Interviewer: The target is a DUF2922 domain-containing protein from Enterococcaceae: MKKLTMTFLNEAGNKTYLKPTVASEDLAADKVKEVMDSITDLDLFEKSGEKMYVETKSAKYTETTVTELF

The starting binder is a nanobody: QLQLVESGGGLVQAGGSLRLSCTASGFAQLMGWFRQGPGKEREFVASIITDFGIINYADSVKGRFTISRDNAKNTLYLQMNSLKSEDTAVYYCAAIRNMRGKRIHRPEDWDYWGKGTRVTVSS

Predicted starting complex, target first:
């Protein structure tokens, strides 16, 4: 199962992460980037008056494979 | 034109639970719930980015309300637990087709709205 991790910077310039539960494991890079840029506009989350998702940094898929031998 | 139809509202005692539903006639990037209590402004409750399952809650409902979506039925849900009298409101399903440049807490940024379903919490 592929897991998507989105990396942003908060207002302080520190890395923050969103790990969405995506229905698709094969989203195109340009679609992911477009959504991440939109997220920086949405004001989804603030902590102690600090915006969490201010700047898009990176995104990656991570895949874990389990092979049962018996 | 996207249509949103809410259901599931009603009368419930404090501490009780209700589940709201919203069936959408088409795709939107962001779906969510707003509510408007008596004499109050329409306020954000919860949202989900439909393709990604990214969820946000208003502080007042966090831990008590759960937003979810059934992709096969194109239906948005709001499970409301531990209801309080201050949760009394008309609840609106809302959608944004394209999120670019939008703010989730601003009702004027949401493109489509249902007609609302009434929730009354008695003490």
């Amino acid at each position: 199962m592929k897991k998507l991790t989105m990396t942003f910077l908060n207002e302080a310039g520190n890395k923050t992460y969103l790990k969405p539960t995506v229905a698709s494991e094969d989203l195109a890079a340009d679609k992911v980037k477009e959504v991440m840029d939109s997220i920086t506009d949405l004001d989804l989350f603030e902590k102690s008056g600090e915006k969490m998702y201010v700047e898009t940094k990176s995104a990656k898929y991570t895949e874990t494979t389990v092979t049962e031998l018996f | 034109q996207l249509q949103l139809v809410e259901s599931g509202g009603g009368l419930v005692q404090a501490g009780g639970s209700l589940r709201l539903s919203c069936t959408a006639s088409g795709f939107a990037q962001l779906m969510g719930w707003f509510r408007q209590g008596p004499g109050k402004e329409r306020e954000f409750v919860a949202s989900i980015i439909t393709d990604f399952g990214i969820i946000n809650y208003a502080d007042s409902v966090k831990g008590r309300f759960t937003i979810s979506r059934d992709n096969a039925k194109n239906t948005l849900y709001l499970q409301m637990n531990s209801l309080k009298s201050e949760d009394t409101a008309v609840y609106y399903c809302a959608a944004i087709r394209n999120m670019r440049g939008k703010r989730i807490h601003r009702p004027e940024d949401w493109d489509y709205w249902g007609k609302g379903t009434r929730v009354t919490v008695s003490s």

How does it sit?

Designer: Structures and outcomes here are all computational estimates, not measurements. Numbering runs sequentially along each chain, not by antibody convention.

The binder's Phe52 lies against the target's hydrophobic Leu4, Met6, Pro20, Leu27 and Val35. Nearby, Ile54 meets target Met6, Leu18 and Pro20, Ile49 meets target Ile39, Asp51 forms a salt bridge with target Lys31, and Asn56 hydrogen-bonds to the backbone of target Leu44.

In the binder's CDR3 loop, Met99 rests on target Ser38 and Leu42, Gly101's backbone bonds to target Asp41, and Arg103 pairs with target Asp43. Ile104 touches target Leu42 and Leu44, sharing a backbone hydrogen bond with the former.

Interviewer: With that as the reference, does the binder replacement Met99Ile favour or disfavour binding?

Designer: It's predicted to disfavour it. Methionine lies along the target helix at Ser38 and Leu42, whereas the mutant can't be placed reliably. A shorter, branched side chain may fit that surface poorly.

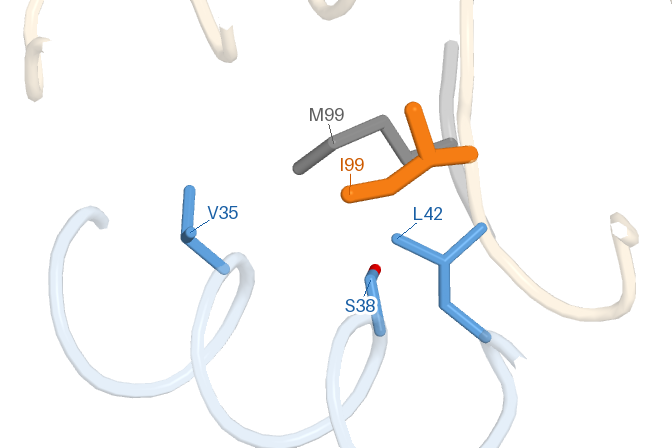
Met99Ile beside target Val35, Ser38 and Leu42, with the old side chain gray, the new one orange and target residues blue. Throughout, dashed lines are the polar contacts of just the one model drawn; a bond that most other predictions lack is treated as absent in the text.

Interviewer: How's binding affected by Lys102His?

Designer: Negatively, by prediction. Lysine only grazes target Asp41 and Leu42, and the mutant has no dependable pose, so the contacts don't explain the drop.

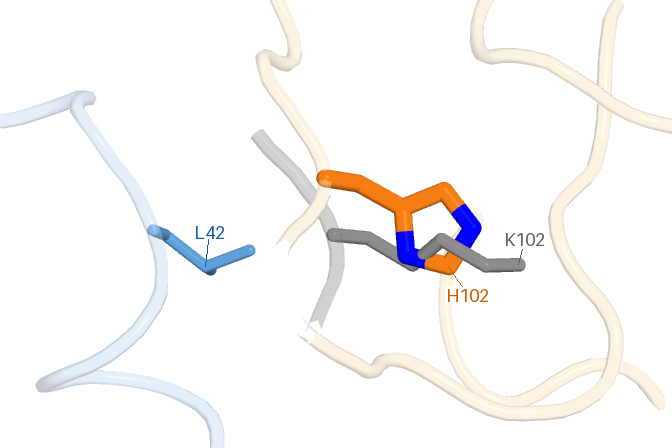
Lys102His beside target Leu42.

Interviewer: Does binding get worse or better with Lys102Ser?

Designer: Worse, the prediction says. Serine brushes only target Leu42. Elsewhere, the binder loses Gly101's and Ile104's hydrogen bonds and Asn56's packing against target Leu44, suggesting that this position influences how its neighbours sit.

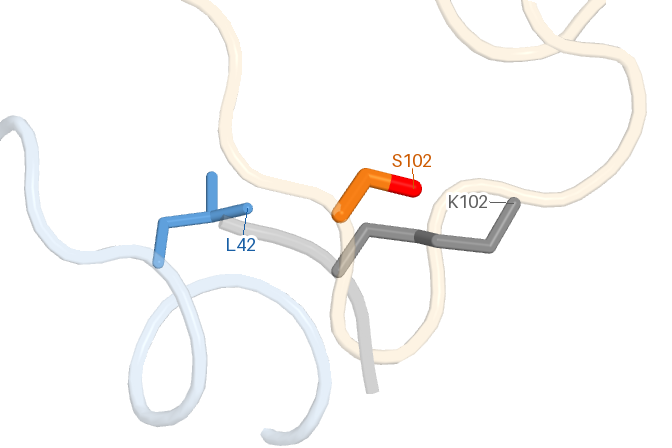
Lys102Ser beside target Leu42.

Interviewer: Does Ile54Met favour or disfavour binding?

Designer: It disfavours predicted binding. Isoleucine nestles against target Met6, Leu18 and Pro20, while the mutant's placement is uncertain. Methionine is hydrophobic too, so isoleucine's compact, less flexible shape may matter.

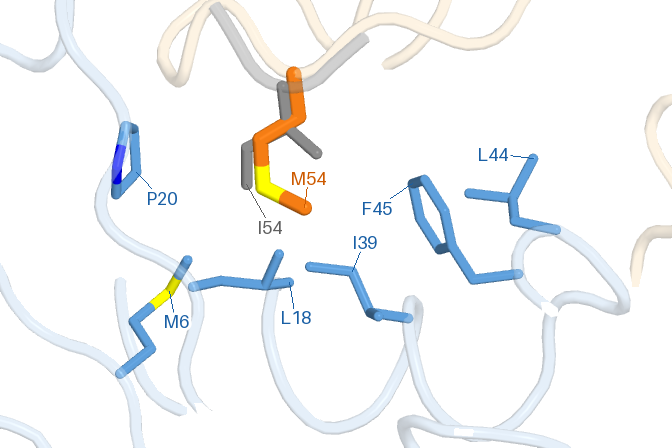
Ile54Met among target Met6, Leu18, Pro20 and Phe45.

Interviewer: How does Ile104Ala affect binding?

Designer: Positively, as modelled, and this mutant becomes the reference. Alanine keeps the backbone bond to target Leu42 and the contact with target Leu44, giving up packing against Leu42.

Binder Phe44 now reaches target Leu44, Ile54 trades target Met6 for Phe45, and Arg100 gains a salt bridge to target Glu34. The smaller side chain may let the rest of the binder settle.

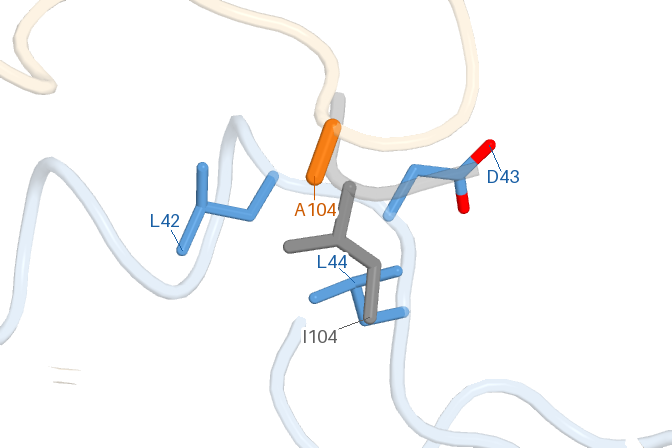
Ile104Ala beside target Leu42, Asp43 and Leu44.

Interviewer: From there, is binding worse or better with Lys102Leu?

Designer: It's expected to be far worse. Lysine still only skims target Asp41 and Leu42, yet with leucine no convincing arrangement emerges. Such faint contacts don't account for so large a loss.

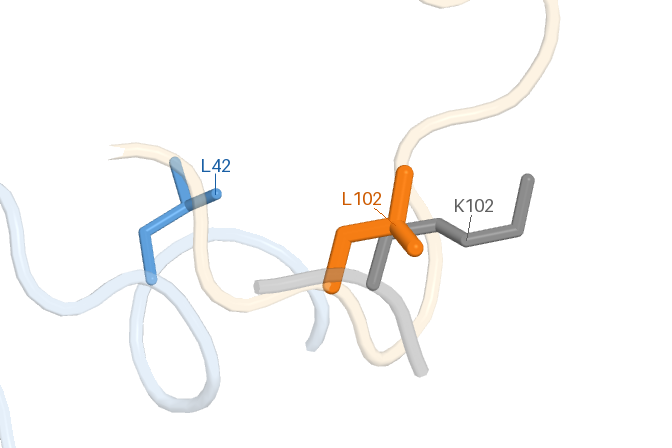
Lys102Leu beside target Leu42.

Interviewer: Is Phe52Val favourable or unfavourable for binding?

Designer: Strongly unfavourable, by prediction. The ring spans the target's patch of Leu4, Met6, Pro20, Leu27 and Val35, and the mutant finds no reliable position. Valine is probably too small to cover that surface.

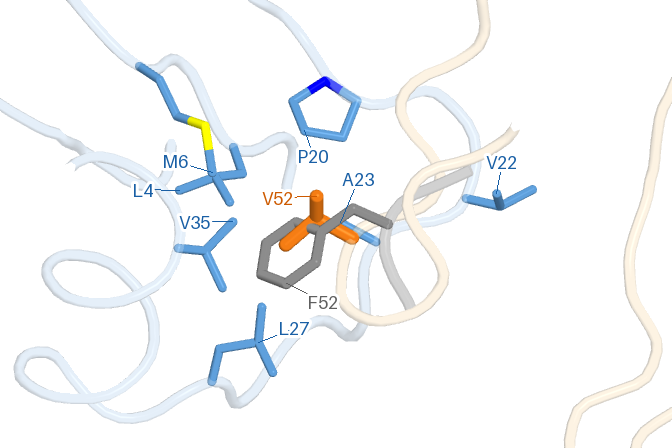
Phe52Val among target Leu4, Met6, Pro20, Leu27 and Val35.

Interviewer: What does Ile49Leu do to binding?

Designer: It weakens computed binding. Both isomers touch target Ile39, so the contacts offer no explanation, though the position of the branch could affect the fit.

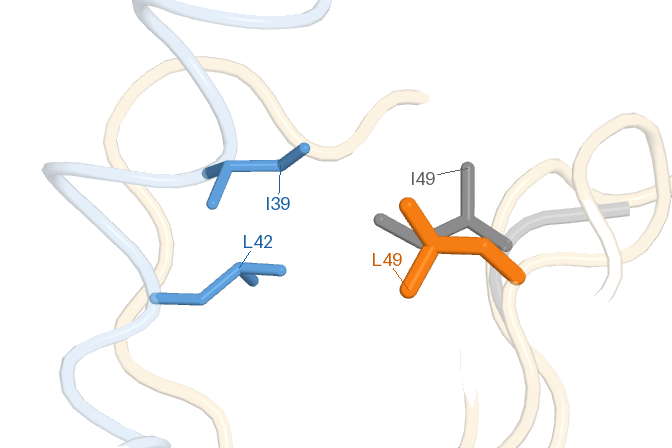
Ile49Leu beside target Ile39 and Leu42.

Interviewer: Worse or better with Phe52Gln?

Designer: Worse, as predicted. Glutamine gains a backbone hydrogen bond with target Thr21 but keeps only Val35 of the ring's partners. Like valine, it presumably lacks the broad nonpolar face that suits this patch.

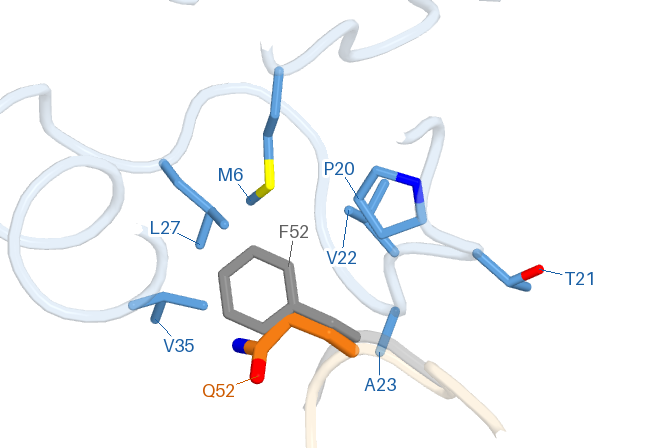
Phe52Gln among target Met6, Pro20, Thr21, Leu27 and Val35.

Interviewer: Does Asn56Val favour or disfavour binding?

Designer: It's predicted to do neither, so the reference stays. Valine loses the hydrogen bond to target Leu44's backbone but still lies against target Leu44 and Phe45. That bond appears dispensable when the packing remains.

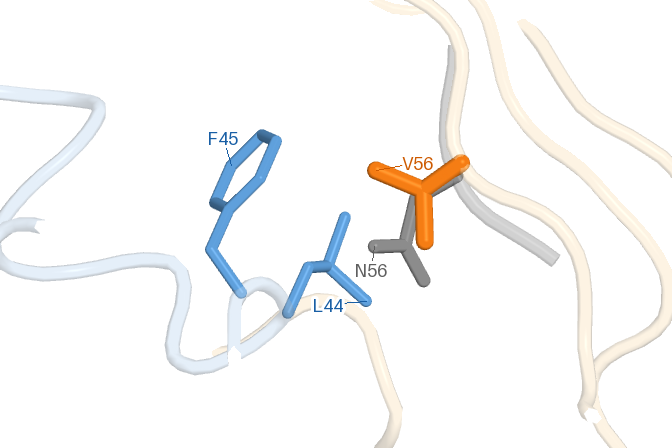
Asn56Val beside target Leu44 and Phe45.

Interviewer: How's binding affected by Gly101Glu?

Designer: Negatively, in the model. Glycine's backbone bond to target Asp41 gives way to a glancing contact, and binder Arg100 loses its salt bridge to target Glu34. Another negative charge may be unwelcome beside these acidic residues, or the loop may need glycine's flexibility.

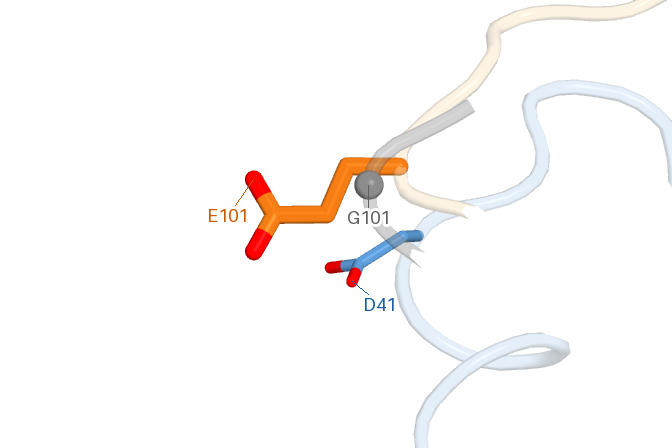
Gly101Glu beside target Asp41.

Interviewer: Does Met99Leu make binding worse or better?

Designer: Worse is the prediction. Leucine keeps the contacts with target Ser38 and Leu42, and binder Ile54 regains target Met6, but Gly101's bond to target Asp41 disappears. As with isoleucine, branching may suit this site less than methionine's slender chain.

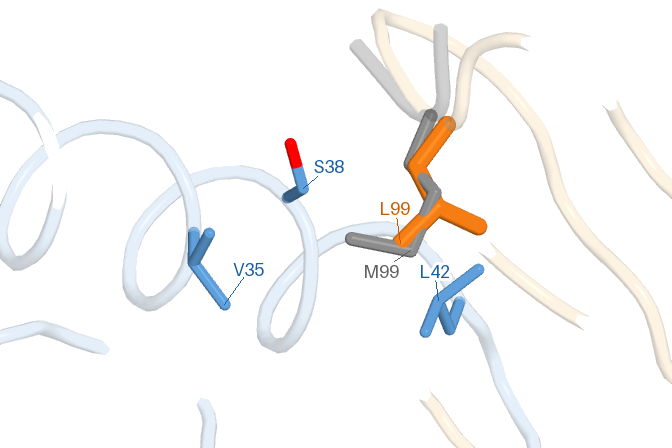
Met99Leu beside target Val35, Ser38 and Leu42.

Interviewer: Does Gly53Tyr help or hinder binding?

Designer: Neither, as computed, and it isn't kept. Tyrosine leans on target Val22, which glycine hardly reaches. Binder Phe52 trades target Pro20 for Val32, Ile54 picks up target Met6, and Arg100's salt bridge goes. The gains and losses may cancel.

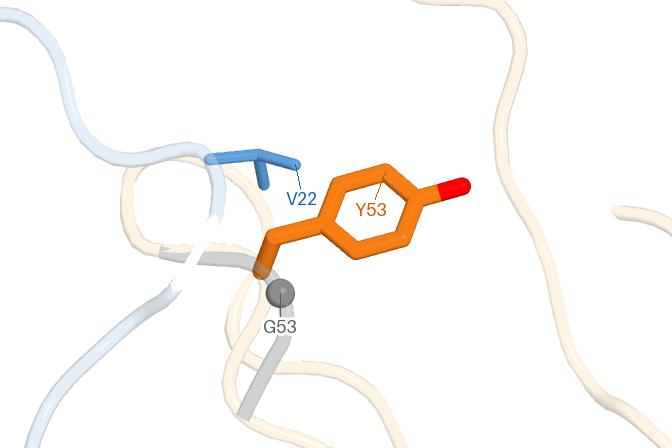
Gly53Tyr beside target Val22.

Interviewer: How does Lys102His affect binding in the current reference?

Designer: Positively, by prediction, making this mutant the new reference. Lysine's light touch becomes a backbone hydrogen bond with target Leu42. Binder Leu30 gains target Leu42 and Leu44, and Phe52's backbone bonds to target Thr21. In exchange, Phe52 leaves target Leu4, Asn56 stops packing against target Leu44, and Gly101 loses its bond to target Asp41.

The same replacement hurts predicted binding alongside Ile104. Ala104 is the only difference, so perhaps it gives the loop room to rearrange.

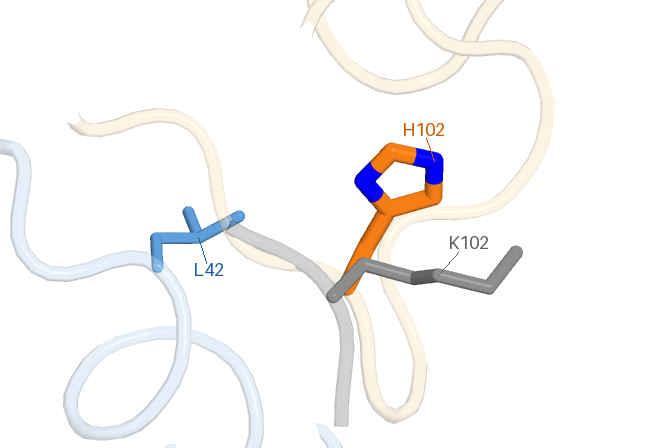
Lys102His beside target Leu42.

Interviewer: With both replacements carried forward, is binding worse or better with Gln29Ile?

Designer: Far worse, the model suggests. Glutamine has no consistent contact with the target, and the mutant's pose is unresolved. An effect on the binder's own loop shape is possible, but the contacts can't tell us.

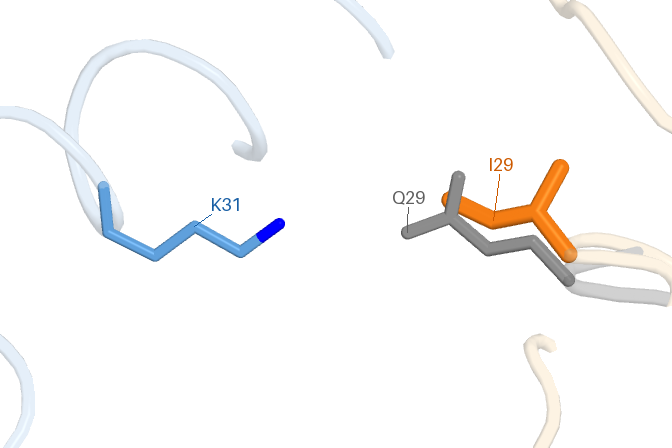
Gln29Ile near target Lys31, with the mutant laid onto the reference's pose.

Interviewer: Does His105Ile favour or disfavour binding?

Designer: It's expected to disfavour it. Isoleucine still touches target Asp43 but lacks histidine's hydrogen bonds to the backbone of target Leu42 and Asp43. Binder Gly53 also loses a bond to target Thr21. This exposed stretch of target backbone seems to prefer a polar partner.

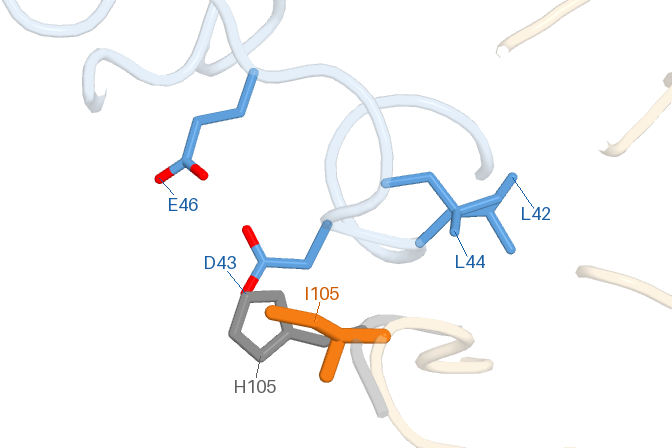
His105Ile beside target Leu42, Asp43, Leu44 and Glu46.

Interviewer: How's binding affected by Ile49Gln?

Designer: Very negatively, as modelled. Isoleucine makes a nonpolar contact with target Ile39, whereas the mutant has no trustworthy placement. Burying an amide there probably costs hydrogen bonds to water without replacing them.

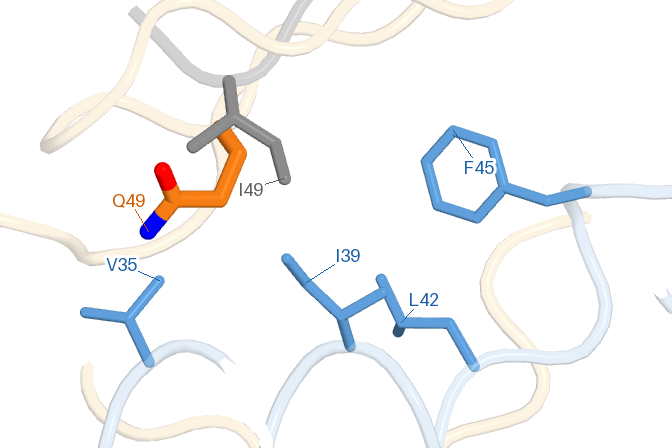
Ile49Gln among target Val35, Ile39, Leu42 and Phe45.

Interviewer: Does binding get worse or better with Ile49Asn?

Designer: Far worse, by prediction. The contact with target Ile39 again gives way to an uncertain pose. Both amides fare worse than leucine, which suggests that polarity costs more here than a change of shape.

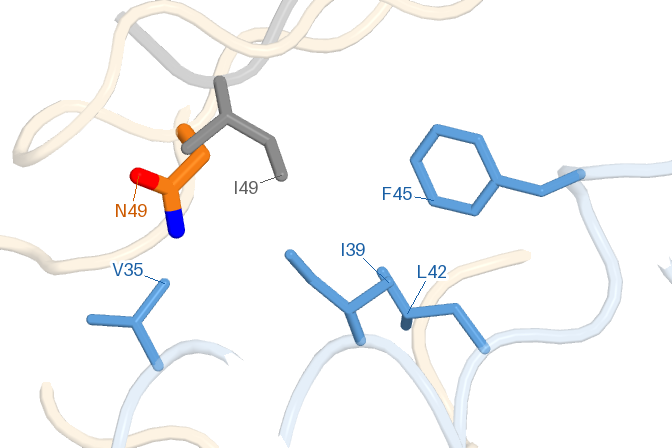
Ile49Asn among target Val35, Ile39, Leu42 and Phe45.

Interviewer: Which design comes out best overall?

Designer: Lys102His/Ile104Ala. Its predicted binding is far better than the starting design's, though confidence in the interface is moderate. Its sequence is: QLQLVESGGGLVQAGGSLRLSCTASGFAQLMGWFRQGPGKEREFVASIITDFGIINYADSVKGRFTISRDNAKNTLYLQMNSLKSEDTAVYYCAAIRNMRGHRAHRPEDWDYWGKGTRVTVSS

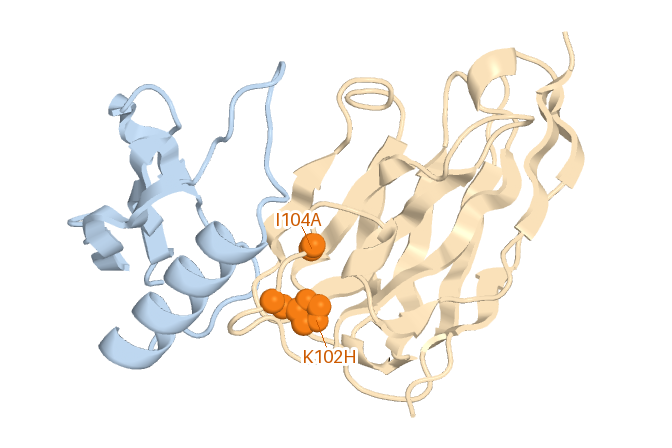
The final complex, with the target pale blue, the binder pale orange and the Lys102His/Ile104Ala side chains as orange spheres.

Interviewer: So what does this target want from a binder?

Designer: The predictions favour well-fitted hydrophobic side chains: isoleucine at binder position 49 against target Ile39, phenylalanine at 52 across the target patch around Met6 and Val35, isoleucine at 54 by target Leu18, Pro20 and Phe45, and unbranched methionine at 99 along the helix.

They also favour a loop that hydrogen-bonds to the target backbone at Leu42 and Asp43. That means glycine at 101, histidine at 105, a small alanine at 104 and, together with that alanine, histidine at 102. Binder Arg103 pairs with target Asp43, while Leu30, Phe44 and Trp110 gather around target Leu44, though no mutant tests them.

Binder position 53 tolerates tyrosine, and 56 tolerates valine. The predictions argue against polar residues at 49, losing the ring at 52, glutamate at 101, leucine or serine at 102, and isoleucine at 29 or 105.